# Shaping a helical minibinder against 7,8-dihydroneopterin aldolase

The starting design is a 68-residue minibinder whose two helices lie against 7,8-dihydroneopterin aldolase, a folate biosynthesis enzyme, here from a Gammaproteobacteria bacterium.

Target sequence: MDKIFLKNLEVETVIGIWEWEKRLPQKVVFDLELSTDIKVAADSDSIDDALDYKAVAKRIKAIVADHQFELIETLAETIAQTILNEFDVSWLKLKVSKPFAIRDSENVGLIIERTKQEA

Starting binder sequence: GLEEIEKQLRQAENFLEDFKAEVEEAKNSAENGGSASKEAILRNMEEDLESLEDYVEYLRQQRRRLLQ

Modelled complex:
Amino acid sequence: MDKIFLKNLEVETVIGIWEWEKRLPQKVVFDLELSTDIKVAADSDSIDDALDYKAVAKRIKAIVADHQFELIETLAETIAQTILNEFDVSWLKLKVSKPFAIRDSENVGLIIERTKQEA
Amino acid sequence: GLEEIEKQLRQAENFLEDFKAEVEEAKNSAENGGSASKEAILRNMEEDLESLEDYVEYLRQQRRRLLQ
């Protein structure tokens, strides 16, 4: 399976259940793998035939800007379903990381793997 | 980079000072006319403060790593 990846996409946003988290933006980091078939784009050398990963990144930033999420689970699921529904992507893996407010750790996060559902 | 961490740290430390003042006001209110509701609010704010202090320390650690 061919994949395109977006690594270390950083977005500042409010996220979390704590009162301070609702008021003070934090840096949230996304790592994303997307299924794609590179053969058509490689044969034509045309950007029209390639997955528009720039648009994917832009869409993620828009989702984050348009909503205030408490749970990273909800944020991750919303992103995954949006990308699967709006782009020609049949499978994705998404990692969402936020600062972890306990000493001796750098961050906390989740990894989800999703496949587009067939009718 | 270092500039981004220092910006985040300034924002977080400024917010921490303001939030400490809010907690202190809540403490004064609970002591002077305390109710179960006010004391529950204070406990939640104190937990929030602890979480925020850990976040500020996280940012301080990130800055220290970049300065080494």
């Amino acid at each position: 399976m061919d994949k395109i990846f977006l690594k270390n996409l950083e977005v500042e946003t409010v996220i979390g259940i704590w009162e301070w988290e609702k008021r003070l933006p934090q840096k949230v980091v996304f790592d994303l793998e997307l299924s794609t078939d590179i053969k058509v784009a490689a044969d034509s050398d045309s950007i029209d035939d390639a997955l528009d990963y720039k648009a994917v990144a832009k869409r993620i930033k828009a989702i984050v800007a348009d909503h205030q999420f408490e749970l990273i689970e909800t944020l991750a699921e919303t992103i995954a379903q949006t990308i699967l529904n709006e782009f020609d992507v049949s499978w994705l893996k998404l990692k969402v990381s936020k600062p972890f407010a306990i000493r001796d750790s750098e961050n906390v996060g989740l990894i989800i793997e999703r496949t587009k559902q067939e009718a | 980079g270092l500039e981004e961490i220092e910006k985040q740290l300034r924002q977080a430390e400024n917010f921490l000072e303001d939030f400490k003042a809010e907690v202190e006001e809540a403490k004064n209110s609970a002591e002077n006319g305390g109710s179960a509701s006010k004391e529950a609010i204070l406990r939640n704010m104190e937990e929030d403060l602890e979480s925020l202090e850990d976040y500020v320390e996280y940012l301080r650690q990130q800055r220290r790593r970049l300065l080494q």

Every structure and every effect described here is computed, and none is measured. Residues of the aldolase are always marked as the target's, and all others belong to the binder.

On helix 1, F15 rests against target W20, R23 and L24, E22 forms a salt bridge with target R23, and E4 sits near the like charge of target E10. On helix 2, E47, D48, S51 and L52 line the stretch from target W18 to W20. Y55 reaches from target W20 across to a loop at target P99, and D54, Y58 and R65 continue along that loop. Each mutant is made from the best design so far, called the incumbent, and is compared with it.

## The target-facing side of helix 2

Y55D gives a far poorer predicted binder. In the incumbent, this tyrosine midway along helix 2 lies against target W20, L24, Q26 and P99, a largely nonpolar surface. With aspartate, the binder can no longer be placed reliably on the target. A short, charged side chain probably cannot cover what the ring covers, and is costly to bury away from water.

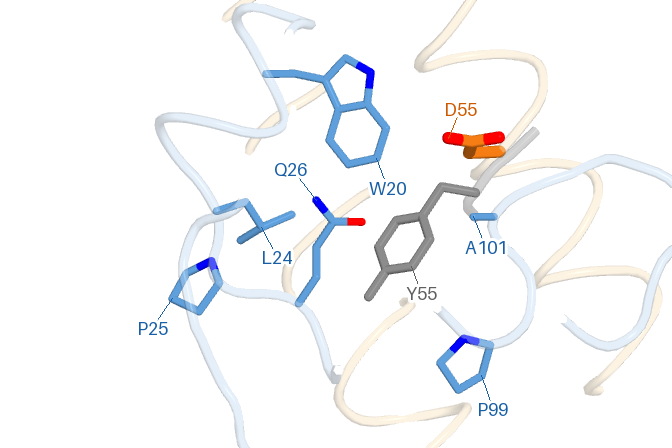
Y55D beside target W20, L24, P25, Q26, P99 and A101, with the old side chain in gray, the new one in orange and target residues in blue. Here and below, any dashes link polar atoms that lie close in one sampled model; some don't hold up in repeat predictions, and the text doesn't count them.

R65V, near the end of helix 2, is computed to be neutral. Arginine lies against target E106 and forms a salt bridge with it, whereas valine makes no lasting contact. The bridge seems to be worth little, as is common for charge pairs at a water-exposed rim. R65 stays.

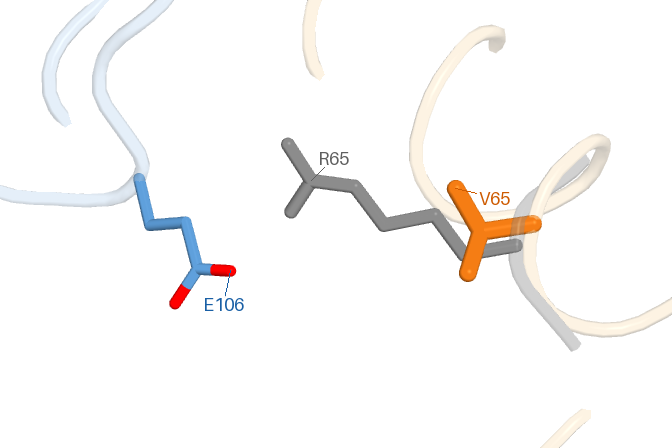
R65V with target E106.

The substitution D48I is computed to be strongly unfavorable. Aspartate fits against target W18 and E19 and hydrogen-bonds to the backbone of target E19, while the mutant has no dependable modelled position. Isoleucine cannot make that bond, and its branched, nonpolar bulk may also be hard to fit beside the polar backbone.

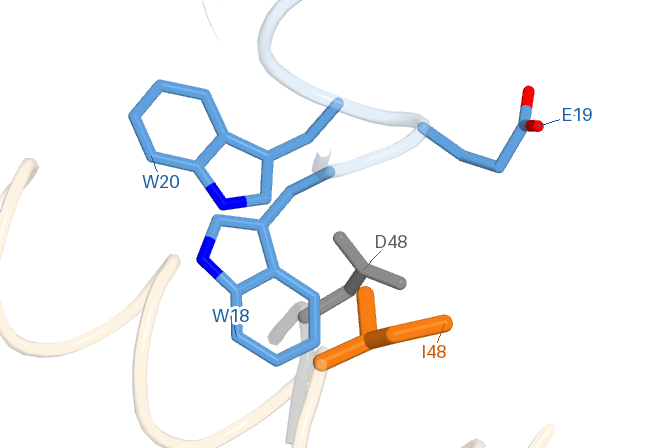
D48I next to target W18, E19 and W20.

Y58H leaves predicted binding about where it was. Tyrosine touches target P99 and E106 and hydrogen-bonds to the latter's backbone. Histidine keeps these contacts, meets target F100 as well, and adds bonds to the backbone of target P99 and S105, although R65 loses its close fit against target E106. More hydrogen bonds need not make a better design, perhaps because each replaces a bond to water. Y58H is not carried forward.

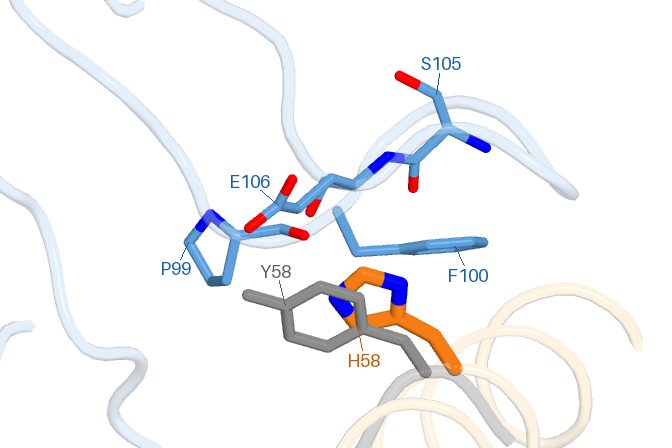
Y58H among target P99, F100, S105 and E106.

## Positions across both helices

Together, Q11Y on helix 1 and E47R on helix 2 make a poorer predicted binder. In the incumbent, Q11 only grazes target L24, and E47 lies against target W18. The mutant's placement is too uncertain for its contacts to be read. Either the added ring or the reversed charge could be responsible, and both are dropped.

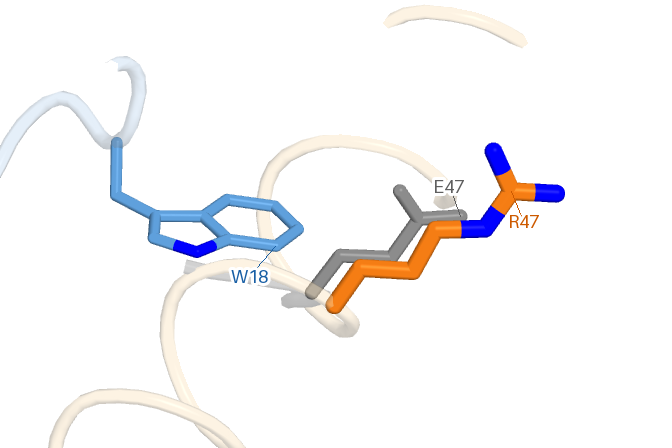
E47R with target W18.

F19Y on helix 1, combined with D48S, is computed to make no real difference. F19 skims target R23, and tyrosine skims both target E19 and R23. Serine at 48 gives up the backbone hydrogen bond and only brushes target W18, E19 and W20, while R65 eases away from target E106. Set beside D48I, this suggests that position 48 accepts a small polar residue more readily than a bulky nonpolar one, though F19Y could be masking a cost. Neither substitution is kept.

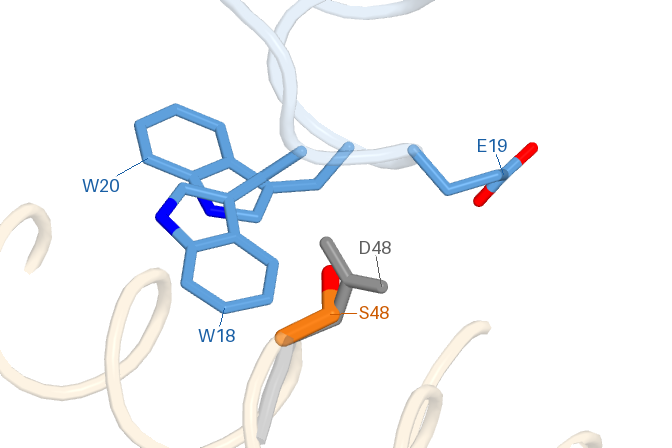
D48S beside target W18, E19 and W20.

The mutant carrying I5L on helix 1 and E39A on helix 2 is neither a better nor a poorer predicted binder. Neither position holds a contact with the target, before or after. Elsewhere, S51 fits less closely against target W20, as does R65 against target E106, at no evident cost. The starting design remains the incumbent.

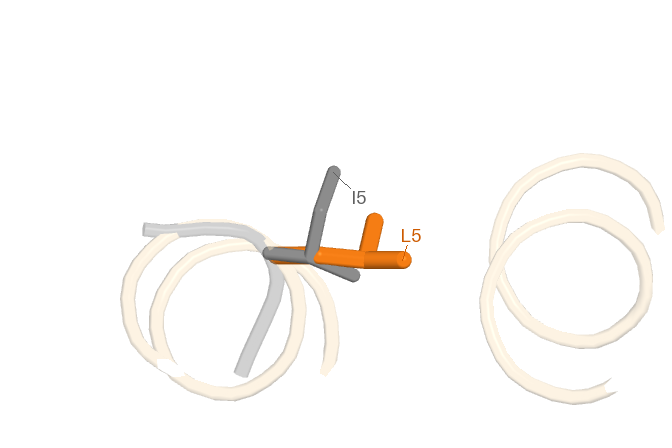
I5L, with no target residue near enough to be drawn.

## Helix 1 and the target's strands

K7Y and Q8F together yield a better predicted binder, which becomes the incumbent. Near the start of helix 1, K7 has no stable partner and Q8 only just reaches target E12 and K27. In the mutant, Y7 lies against target E12 and hydrogen-bonds to it, while F8 covers target E12, Q26 and K27.

These strand residues have polar tips, but their carbon-rich stems offer a surface for aromatic rings, which may explain the gain. The credit cannot be divided between the two substitutions. Helix 2 adjusts too: Y58 gains contact with target F100, while S51, Y55 and R65 lose their close fit with target W20, Q26 and E106, respectively.

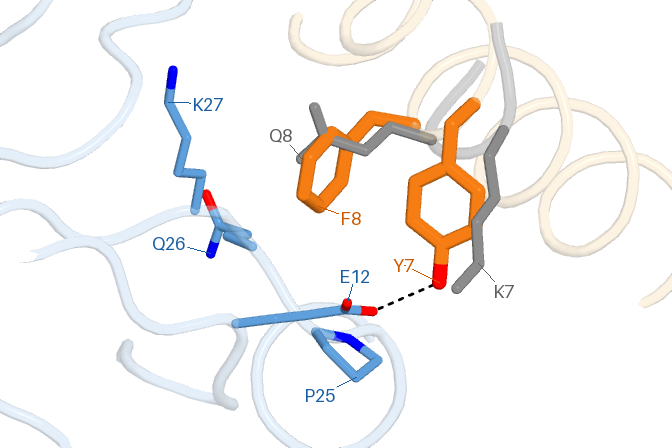
K7Y and Q8F with target E12, P25, Q26 and K27.

## From the rim to the patch around target W20 and L24

Q62N, toward the end of helix 2, is computed to be neutral. Glutamine makes only glancing contact with target E106, and the shorter asparagine has no regular partner. There seems to be little to lose here in this incumbent, and Q62 stays.

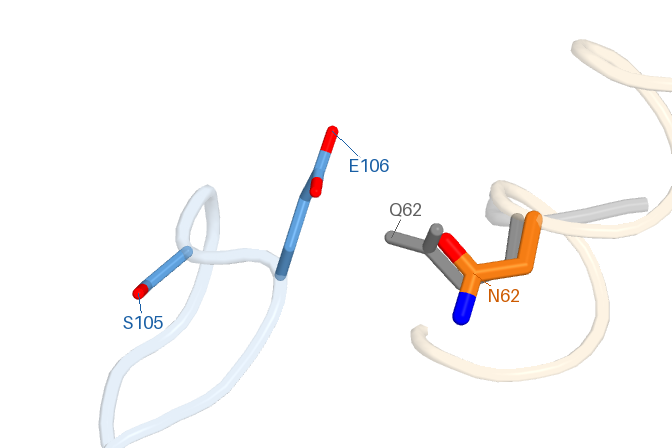
Q62N near target S105 and E106.

With Y55E, the design is a much poorer predicted binder. The incumbent's tyrosine sits against target W20, L24 and P99, and the mutant yields no trustworthy arrangement of the complex. Glutamate reaches farther than aspartate yet also fails, so the likely trouble in both is the exchange of a broad ring for a negative charge on a nonpolar patch.

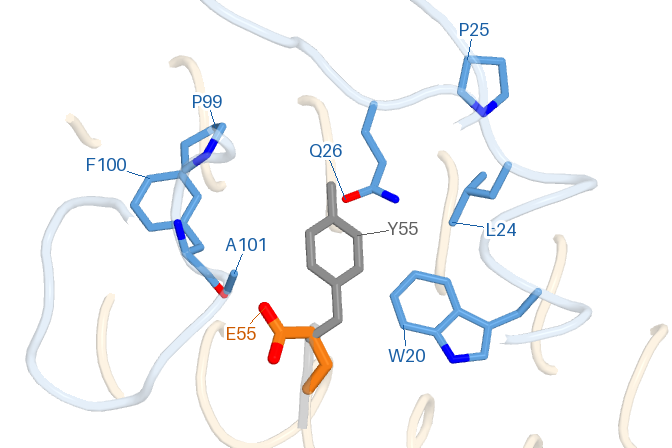
Y55E surrounded by target W20, L24, P25, Q26, P99, F100 and A101.

Q11R on helix 1 is computed to be favorable, and it joins Y7 and F8 in the incumbent. Glutamine and arginine both make only light contact with target L24, so the contacts do not explain the improvement.

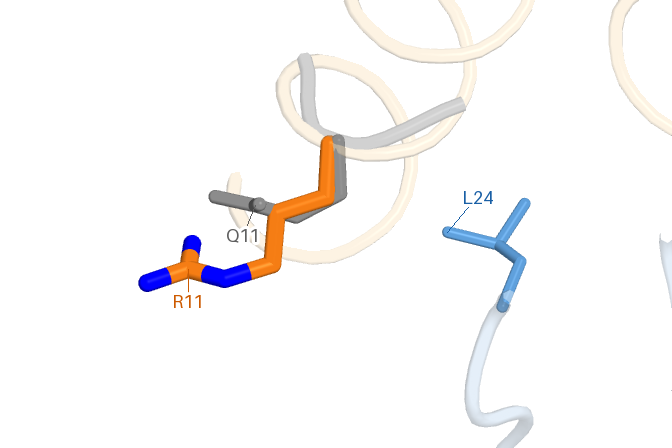
Q11R with target L24.

L52Q on helix 2 produces a far poorer predicted binder. Leucine rests against target W20, and so does glutamine, but Y55 loses its contact with target L24. The side chains are similar in size, which points to polarity as the likely cause: an amide is a poor stand-in for hydrocarbon against a tryptophan ring, and it may unsettle Y55 one turn away. A contact can persist even when its chemistry no longer suits the site.

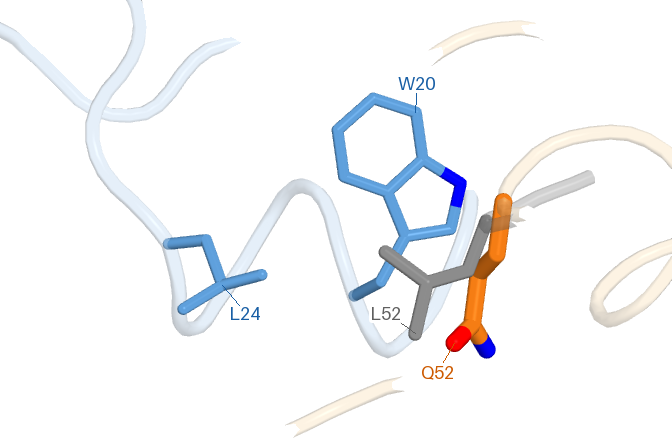
L52Q beside target W20 and L24.

## Charged side chains around the interface

E22Y on helix 1 is computed to be unfavorable. The glutamate's salt bridge with target R23 disappears, and tyrosine finds no lasting contact in its place. D54 gains contact with target F100, evidently without making up the loss. This salt bridge may matter because target R23 also lies against F15, right beside the nonpolar center.

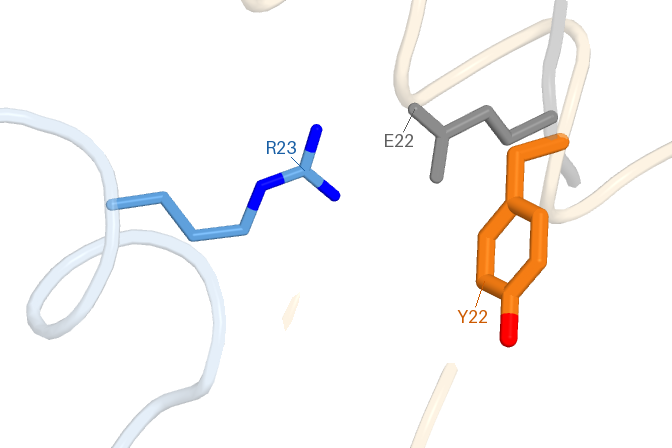
E22Y with target R23.

Reversing a charge with R65D has no appreciable effect on predicted binding. In this incumbent the arginine only brushes target E106, and aspartate holds no contact at all, while D54 again meets target F100. The position is probably too peripheral for its charge to count, and the incumbent is unchanged.

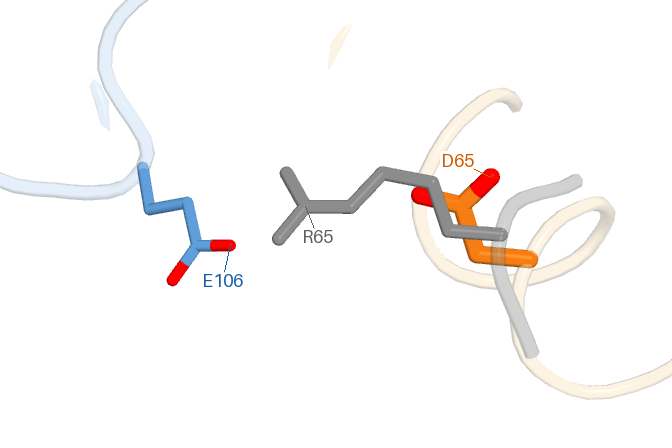
R65D with target E106.

D48E makes the design a far poorer predicted binder. The incumbent's aspartate touches target W18 and E19 and hydrogen-bonds to the backbone of target E19 and W20, at the start of a target helix. Glutamate keeps all of this and also lies against target W20. Elsewhere, however, E22 loses its salt bridge with target R23, and Y55 loses contact with target L24. A plausible reading is that the longer side chain keeps its bonds only by displacing the binder, so one extra methylene group disturbs both helices.

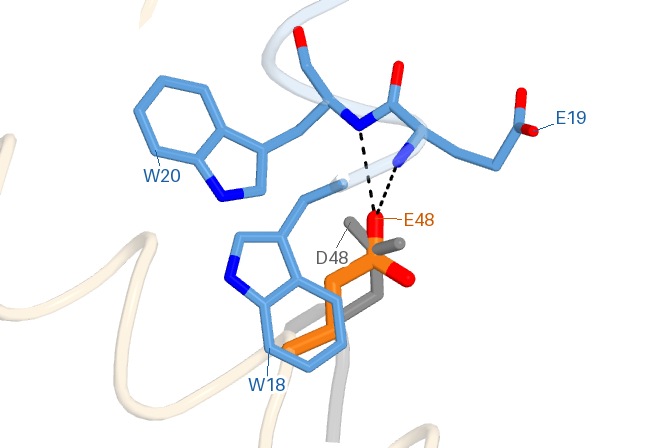
D48E next to target W18, E19 and W20.

## The target's loops and the flanking positions

Y58T is computed to be favorable, and this mutant becomes the incumbent. Tyrosine lies against target P99, F100 and E106 and bonds to the backbone of target E106. Threonine instead meets target F100 and R103 and bonds to the backbone of target R103. In addition, F8 now reaches target F100, and Q61 hydrogen-bonds to both the backbone and the side chain of target D104. The smaller residue may let the target loop settle differently against the two helices, an opportunity that the ring of histidine apparently does not offer.

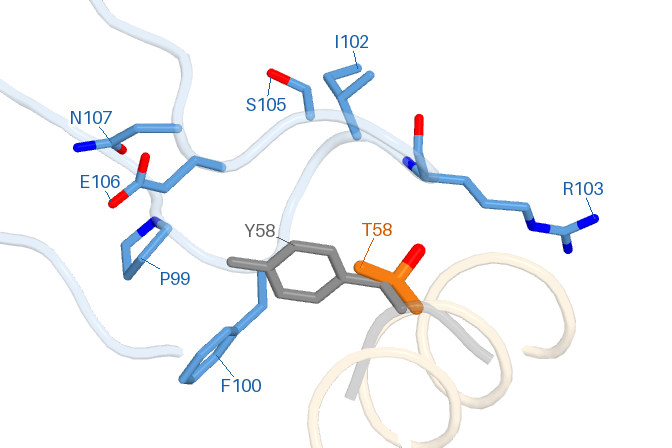
Y58T along target P99, F100, I102, R103, S105, E106 and N107.

D48S, this time alone, gives about as good a predicted binder as the incumbent. Serine keeps the contact with target W18 and the hydrogen bonds to the backbone of target E19 and W20. It no longer fits closely against target E19, which F19 now touches, and Y55 loses contact with target L24. A negative charge therefore seems dispensable at position 48, provided the side chain is short and polar. Since Y55 parts from target L24 harmlessly here, that loss alone is unlikely to explain L52Q or D48E. D48 is retained.

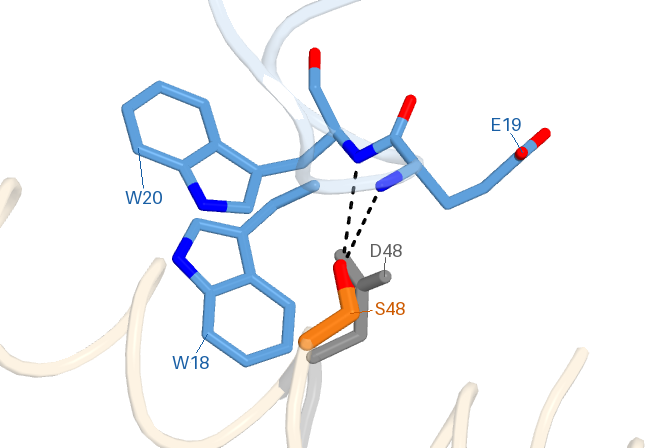
D48S with target W18, E19 and W20.

A26Q, late in helix 1, is computed to be neutral and is not kept. Neither alanine nor glutamine engages the target, and both suit a helix, so the added length probably just extends into water.

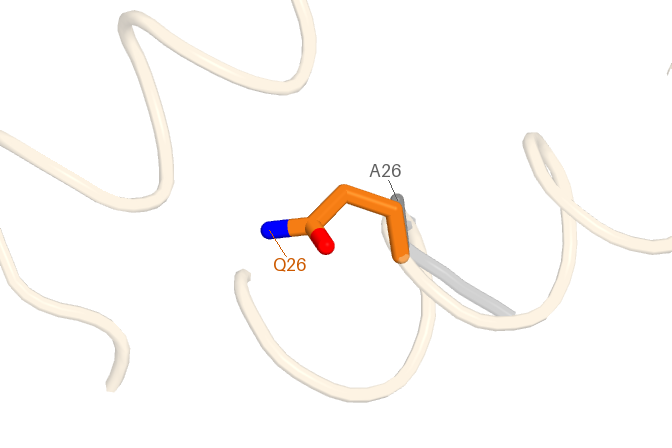
A26Q, with no target residue close enough to be shown.

R65Y leaves predicted binding essentially unchanged, and the incumbent stands. Arginine now lightly touches target D104, while tyrosine finds no steady partner. With valine, aspartate and tyrosine all neutral, this position appears to contribute little.

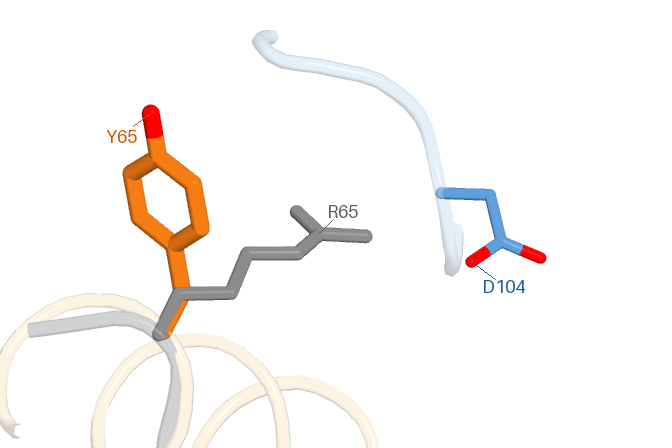
R65Y near target D104.

## The whole interface

The best design carries K7Y, Q8F, Q11R and Y58T. It is a far better predicted binder than the starting design, and its interface is modelled with confidence.

Final binder sequence: GLEEIEYFLRRAENFLEDFKAEVEEAKNSAENGGSASKEAILRNMEEDLESLEDYVETLRQQRRRLLQ

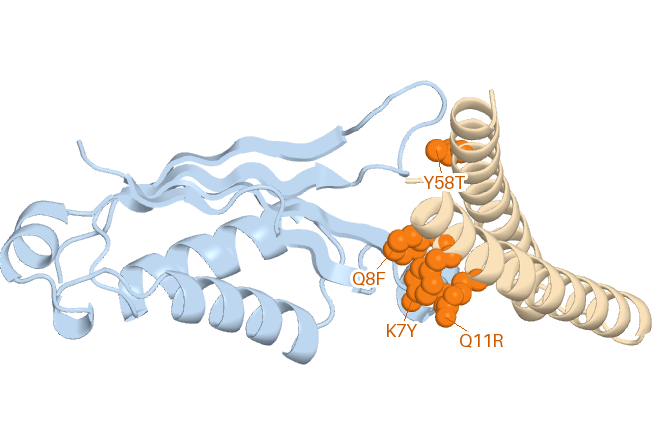
The whole final complex, with the target in pale blue, the binder in pale orange and the side chains that differ from the start as orange spheres.

The predictions favor a nonpolar center over target W20 and L24, with leucine at 52 and a broad ring at 55. F15 shares this patch, though it is never varied. Beside it, position 48 suits a short polar side chain, aspartate or serine, that can bond to the backbone of target E19 and W20, and position 22 suits a glutamate paired with target R23. Early in helix 1, the predictions favor the aromatic pair Y7 and F8 against the strands bearing target E12, Q26 and K27, along with arginine at 11, whose benefit is unexplained.

At the target loop from P99 to D104, they favor threonine at 58 over either ring tried. In the final model, I5, F8, Y55, T58, L59 and Q62 gather around target F100, D54 forms a salt bridge with target R103, and Q61 bonds to target D104. Positions 5 and 62 were varied only before they made these contacts, so their earlier tolerance may no longer hold.

The substitutions to avoid, by these predictions, are an acid at 55, a polar amide at 52, a longer or bulky nonpolar residue at 48, and tyrosine in place of the salt-bridging glutamate at 22. Q11Y with E47R is also disfavored as a pair, while the substitutions tried at 26, 39 and 65 offer no computed gain.